Biochemist: What is the target, and where does the binder sit?

Structural biologist: It is a cupin domain protein from Eubacteriales. The site is a largely hydrophobic sheet face bordered by loops and short helices, and a 65-residue helical minibinder lies across it. Every structure and binding effect we discuss is computed, not measured.

Biochemist: The target sequence is: MYRRQEDIRVRNVEHLKDGDGTLTFYDWLLPEEAPGHGKVFSKLVIPKGCSIGYHEHDGEFETYYVLSGEALVNDNGKELILHPGDMHMCQSGAGHGVRNEKEEDLVMMIMILHELSEQDKGSNQE

The starting binder is: MSVEELIEEAEELMEELEEKTGYNLMGFYEFMKEQIQGMPEEQAKILLRAFIAFMRQELEEEEQS

Predicted complex (target, then binder):
């Protein structure tokens, strides 16, 4: 599968996971394009006062990797502050959310991958 | 393109983008490479192409600024 620059999907999403405001996603991987191990690969822009509401993952994990700005992350009930170059991962069975309380836009790379299947871990590994 | 060729392209683009933007992409890239090793080759190529597309878009936006 292949994606050209002009084919990227830009999405404006309001109140994602009951969060605040409108977030902008630049998608380089759509769920319908990558059945299997990956389902999200995007740049996410979170303006001041906006957030992804707290939510849980099941059978998958999600990473937040900060490119610019500052992220206030709720990691399974614990508060974390992430700066550019920092990464947070929410594992399957856990929950998380993120908020931008700063004036500058929070820009992150996000990736959602499925947990390694029996095919990936047990059936074909030596 | 082979996975190896895609890795070479990604690393070249990453170097250029880091220079122009000041982004620190190494942590994300190393994490992605770890995940790819556990995937079928075709899935690995999909993620590598997504990363390459992201970087090409960012580089074009820098040229417009």
């Amino acid at each position: 599968m292949y994606r050209r620059q002009e084919d990227i999907r830009v999405r404006n999403v309001e109140h994602l996971k009951d969060g605040d405001g409108t977030l902008t996603f630049y998608d380089w991987l759509l769920p319908e394009e990558a059945p299997g191990h990956g389902k999200v690969f995007s740049k996410l822009v979170i303006p001041k006062g906006c957030s992804i509401g707290y939510h849980e993952h099941d059978g998958e994990f999600e990473t937040y990797y900060v490119l610019s700005g500052e992220a206030l992350v709720n990691d399974n009930g614990k508060e974390l502050i992430l700066h550019p170059g920092d990464m947070h991962m929410c594992q399957s069975g856990a929950g998380h959310g993120v908020r931008n309380e700063k004036e500058e836009d929070l820009v992150m790379m996000i990736m959602i991958l499925h947990e390694l299947s029996e095919q990936d871990k047990g059936s074909n590994q030596e | 393109m082979s996975v190896e060729e895609l890795i070479e392209e990604a690393e070249e683009l990453m170097e250029e983008l880091e220079e122009k933007t000041g982004y620190n992409l190494m942590g994300f890239y190393e994490f992605m490479k770890e995940q790819i090793q556990g995937m079928p080759e075709e899935q690995a190529k999909i993620l590598l192409r997504a990363f390459i597309a992201f970087m090409r878009q960012e580089l074009e936006e820098e040229e417009q600024s």

Each round makes swaps in the incumbent, the best binder so far. What do Q37A, E41V and Q57N do?

Structural biologist: Together they are predicted to strengthen binding, and all are kept. The contacts don't show why. In helix 3, the shorter Asn57 gives up a hydrogen bond to target Gln5 and packing against Ile8 and Trp28, while binder Ala37 and Val41 make little or no contact.

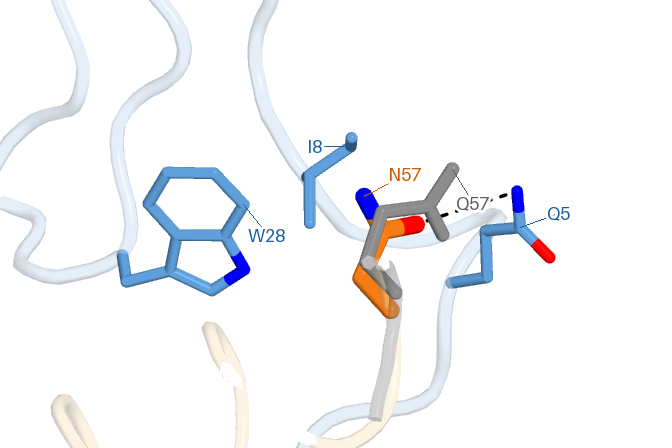
Q57N, with the old side chain gray, the new one orange, and target Gln5, Ile8 and Trp28 blue. Dashes in these pictures mark polar contacts in a single prediction; the text goes by what most predictions agree on, which may be fewer bonds.

Biochemist: What about G27L, A50Y and N57S?

Structural biologist: They are predicted to weaken binding greatly, leaving no reliable placement. Binder Gly27 lies near target Tyr65, and binder Ala50 against target Trp28, so bulky replacements may not fit.

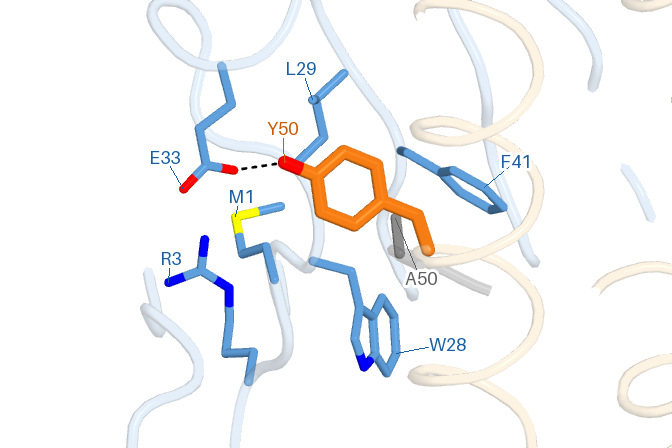
A50Y beside target Trp28, Glu33 and Phe41.

Biochemist: And F28I with F51W?

Structural biologist: Binding is predicted to weaken sharply, with no trustworthy pose. Phe28, in binder helix 2, rests on target Tyr65, Met109 and Met111. A branched isoleucine may cover them poorly, though the larger Trp51 could also disturb the binder.

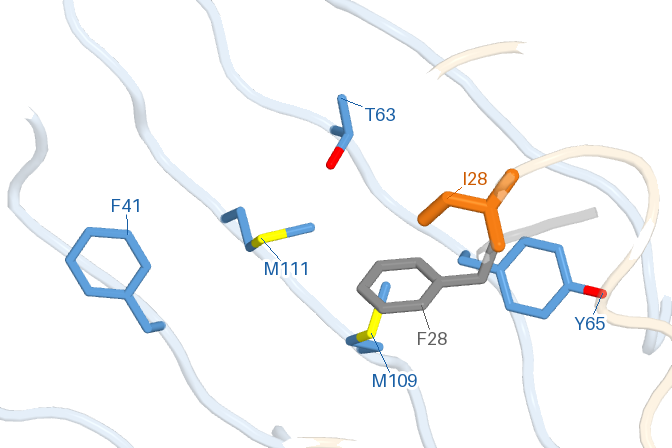
F28I among target Tyr65, Met109 and Met111.

Biochemist: How do N24Q and E58Q fare?

Structural biologist: This pair is predicted to weaken binding severely, and the pose becomes uncertain. Neutral glutamine cannot keep Glu58's salt bridge to target Lys43. Changing the binder's loop residue Asn24 might also upset its backbone hydrogen bond to target Tyr65.

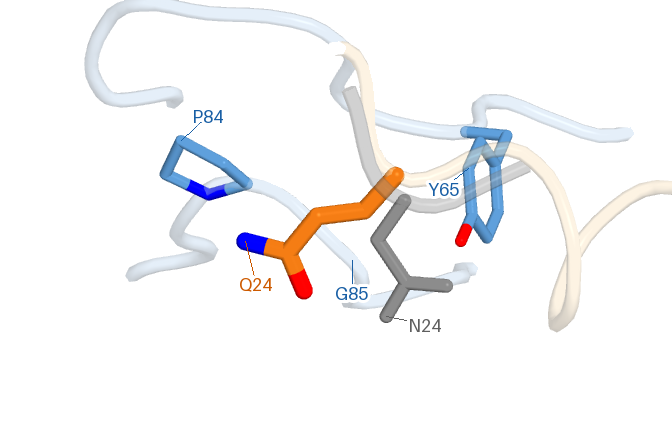
N24Q near target Tyr65, Pro84 and Gly85.

Biochemist: What happens with G27D, F28R and E60D?

Structural biologist: They are predicted to weaken binding greatly, and no convincing complex emerges. Putting a charge into Phe28's hydrophobic seat is a plausible cause, since burying it means stripping away its water.

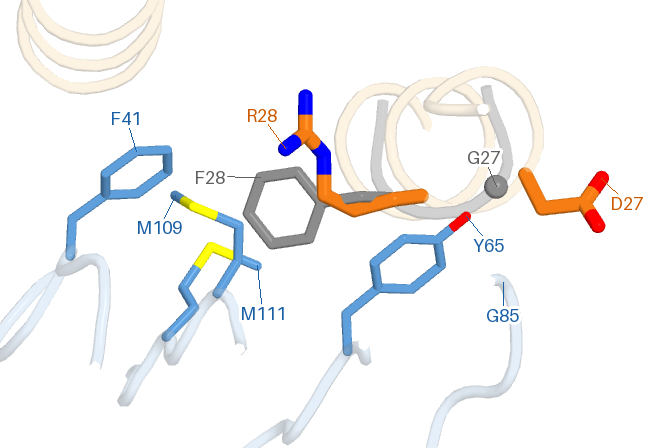
F28R and G27D laid onto the incumbent's pose, near target Tyr65, Met109 and Met111.

Biochemist: And R49E with A50R?

Structural biologist: These helix 3 swaps are predicted to strengthen binding and join the incumbent. Where alanine simply rests on target Trp28, Arg50 also hydrogen-bonds to its backbone, lies against target Phe41 and forms a salt bridge with Glu33. That probably outweighs repulsion from nearby target Arg3. Binder position 49 only grazes target Met1 either way.

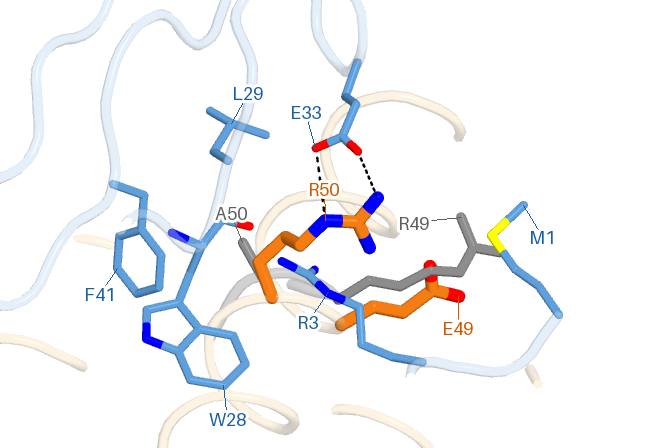
A50R and R49E with target Arg3, Trp28, Glu33 and Phe41.

Biochemist: What do F31V and M39Y do?

Structural biologist: They are predicted to weaken binding substantially. In helix 2, Phe31 covers target Phe61, Thr63, Met87 and Met111, whereas valine reaches only Met87 and Met89, suggesting it is too short. In the binder's loop, Tyr39 trades target Leu113 for Leu116.

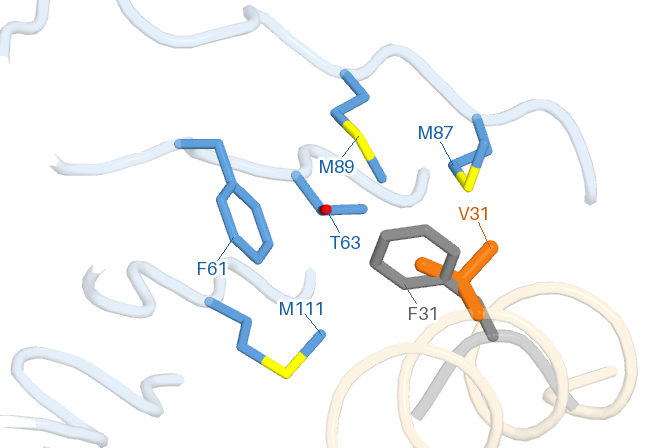
F31V among target Phe61, Met87, Met89 and Met111.

Biochemist: And F31M with Q43F?

Structural biologist: Binding is predicted to strengthen, so both carry forward. Flexible Met31 exchanges target Phe61 for Tyr65 and keeps the other partners. In helix 3, Phe43 retains target Ala34 and His37 and adds Gly38 and Leu113. Binder Gln35 also gains a hydrogen bond to target Thr63. Either swap could be improving the fit.

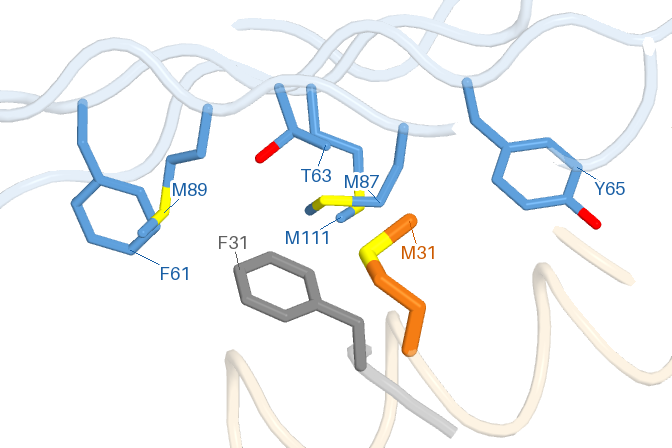
F31M among target Phe61, Thr63, Tyr65 and Met111.

Biochemist: What about S2T, E4K and I7L?

Structural biologist: They are predicted to weaken binding greatly. None of these N-terminal positions holds a target contact, yet binder Phe28 and Met32 lose target Phe41, and binder Met31 loses target Met111. The effect seems indirect, and its cause is unclear.

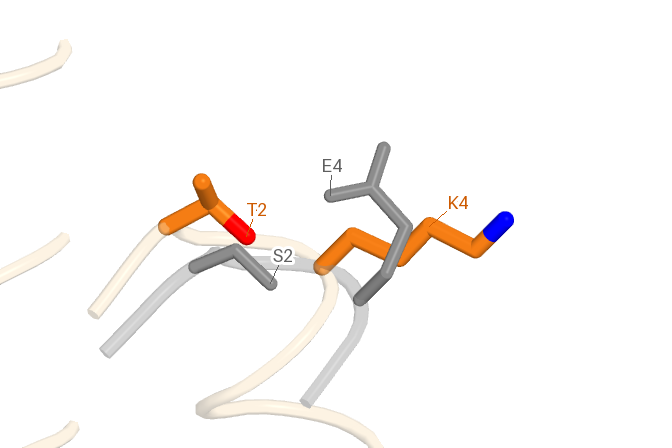
S2T and E4K, with no target residue close enough to draw.

Biochemist: And E11G with A53G?

Structural biologist: Binding is predicted to weaken drastically, with no dependable pose. Glycine removes the methyl that Ala53 sets against target Trp28, and its flexibility may loosen binder helices 1 and 3.

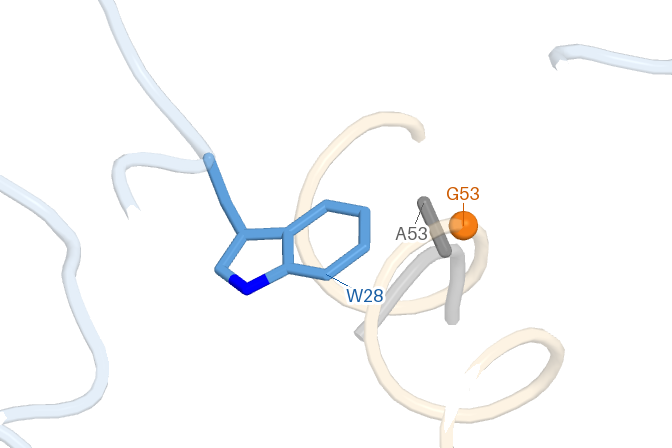
A53G laid onto the incumbent's pose, beside target Trp28.

Biochemist: How does the round with N24M, I36W and A53D go?

Structural biologist: It is predicted to weaken binding considerably. Met24 keeps the backbone bond to target Tyr65, Trp36 finds no lasting partner, and Asp53 presses a probably unwelcome charge against target Trp28. The binder shifts, and its Phe28 and Met31 lose target Met111.

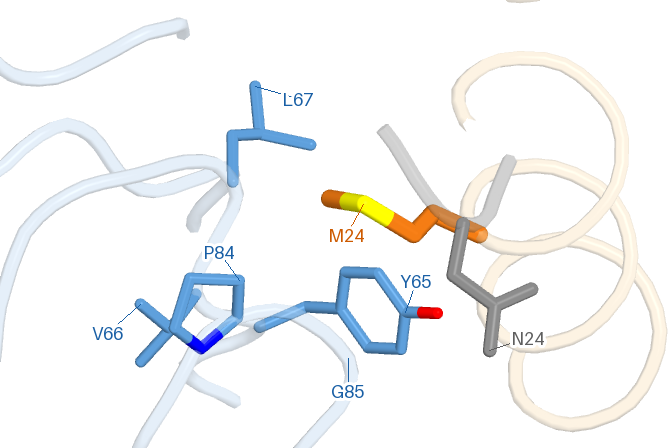
N24M near target Tyr65, Leu67 and Gly85.

Biochemist: What of G38K, E42K and A53G?

Structural biologist: These are predicted to weaken binding. Lys38 reaches from the loop to target Leu116, and Lys42 brushes target Glu126, but Gly53 hardly meets target Trp28. Binder Met31 also loses target Tyr65 and Met111.

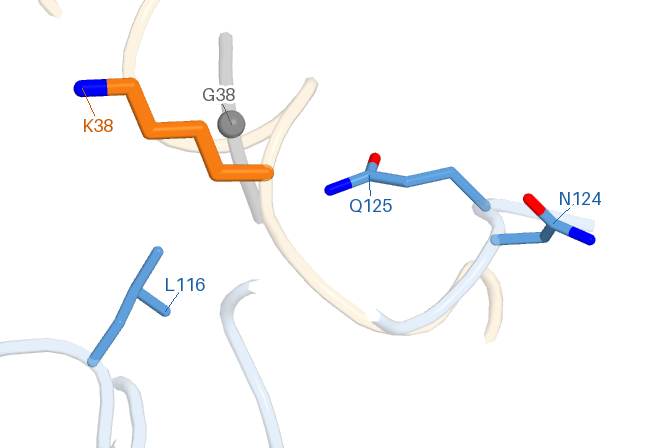
G38K near target Leu116, Asn124 and Gln125.

Biochemist: And G38K and A53G with S2T instead?

Structural biologist: Again, binding is predicted to weaken. Thr2 stays clear of the target, while Lys38, Gly53 and Met31 show those same gains and losses. Contact at the rim apparently cannot repay the lost packing. Both rounds retain a pose with Gly53, which suggests E11G contributes to the earlier, larger drop.

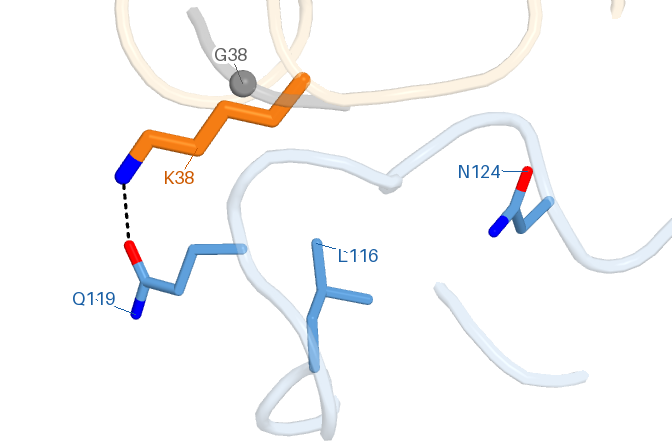
G38K near target Leu116, Gln119 and Asn124.

Biochemist: What do I7L, L17V and L59I do?

Structural biologist: They are predicted to leave binding essentially unchanged, so the incumbent stays. Some contacts rearrange elsewhere, but these are conservative helix swaps outside the interface.

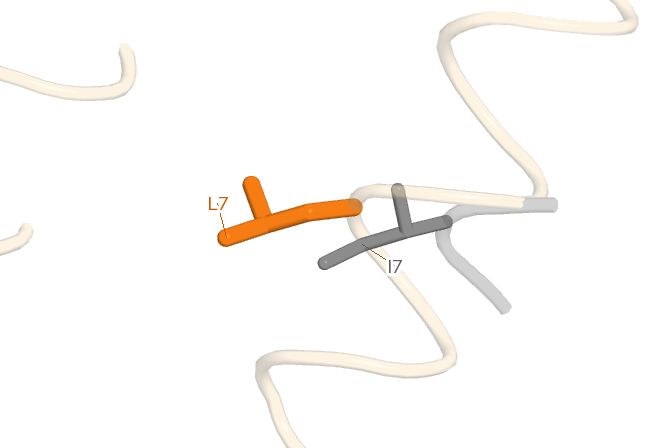
I7L, with no target residue close enough to draw.

Biochemist: And Q35N, P40E and F51I?

Structural biologist: This set is predicted to weaken binding greatly, leaving the placement unresolved. In helix 2, Asn35 may be too short to hydrogen-bond to target Thr63. The other swaps remove the proline against target His37 and the ring against target Phe41, so any could be responsible.

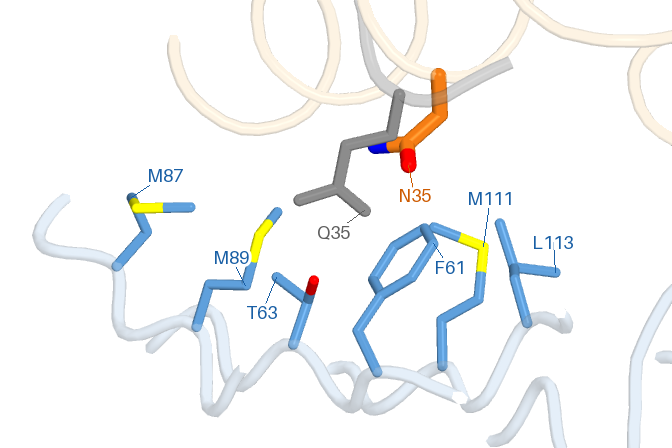
Q35N near target Phe61, Thr63 and Leu113.

Biochemist: What about Y23F, Q35Y and I36W?

Structural biologist: Binding is predicted to weaken sharply. Phe23 keeps target Leu67, and Trp36 merely skims target Asn124. Tyr35 reaches target Leu113 and Leu116 and bonds to the His114 backbone instead of Thr63. Its bulk may displace helix 2, since binder Met31 and the Phe28 backbone lose their holds on target Tyr65.

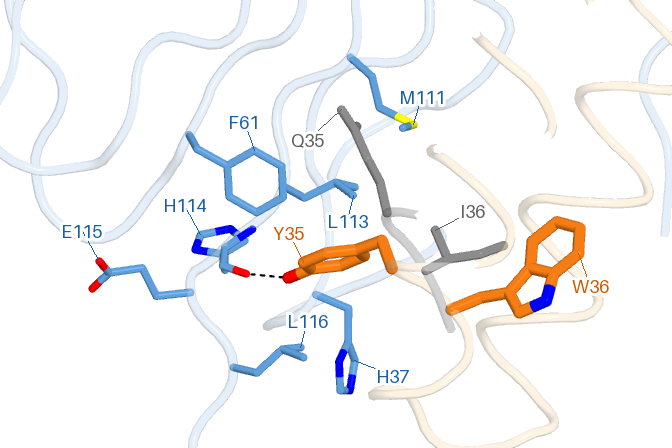
Q35Y and I36W near target Phe61, Leu113, His114 and Leu116.

Biochemist: And Y23F, M31F and N57Q?

Structural biologist: They are predicted to weaken binding. Phe23 still meets target Leu67, Phe31 trades target Tyr65 for Phe61 and Met89, and Gln57 loses target Gln5. Binder Gln35's bond to target Thr63 also disappears. That fits a preference for methionine at 31 without isolating it.

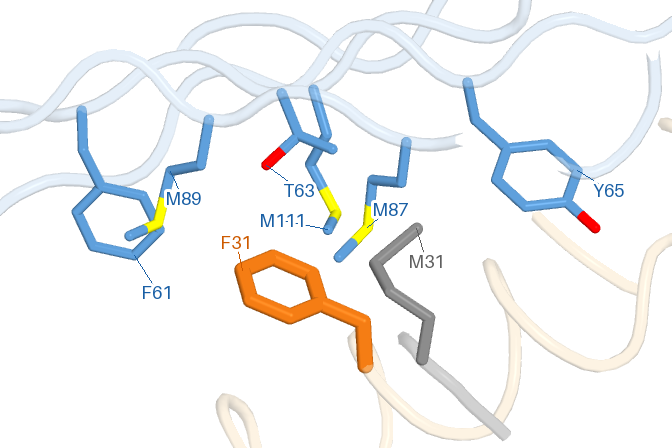
M31F among target Phe61, Thr63, Tyr65 and Met89.

Biochemist: Which design comes out best overall?

Structural biologist: The one carrying F31M, Q37A, E41V, Q43F, R49E, A50R and Q57N, which together are predicted to strengthen binding greatly over the start. Its sequence is: MSVEELIEEAEELMEELEEKTGYNLMGFYEMMKEQIAGMPVEFAKILLERFIAFMRNELEEEEQS

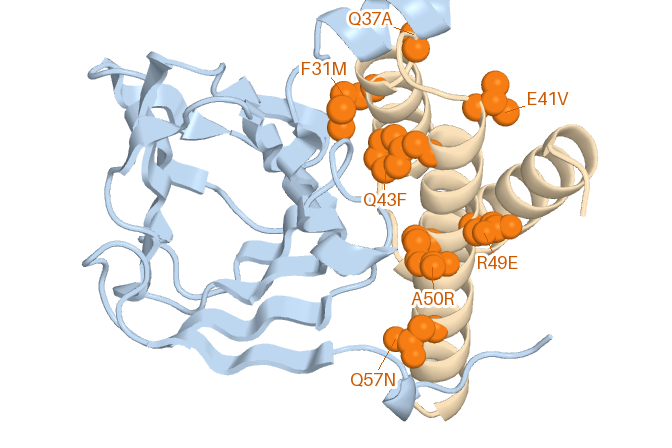
The final complex, with the target pale blue, the binder pale orange and side chains that differ from the start as orange spheres.

Biochemist: So what does this target want from a binder?

Structural biologist: The predictions favor a closely fitted hydrophobic center, though grouped swaps make each position's role an inference. Binder position 28 suits an aromatic ring and 31 a long, flexible nonpolar chain, both against target Tyr65 and Met111. A ring at 43 covers the target's His37 loop, while binder Ala53 and Phe54 rest on target Trp28.

Around that center, they favor polar groups with enough reach: binder Gln35 to target Thr63, binder Arg50 to target Glu33 and the Trp28 backbone, and binder Glu58 to target Lys43. They disfavor binders with isoleucine or arginine at 28, valine at 31, a shorter or bulkier residue at 35, tyrosine at 50, glycine or aspartate at 53, or glutamine at 58.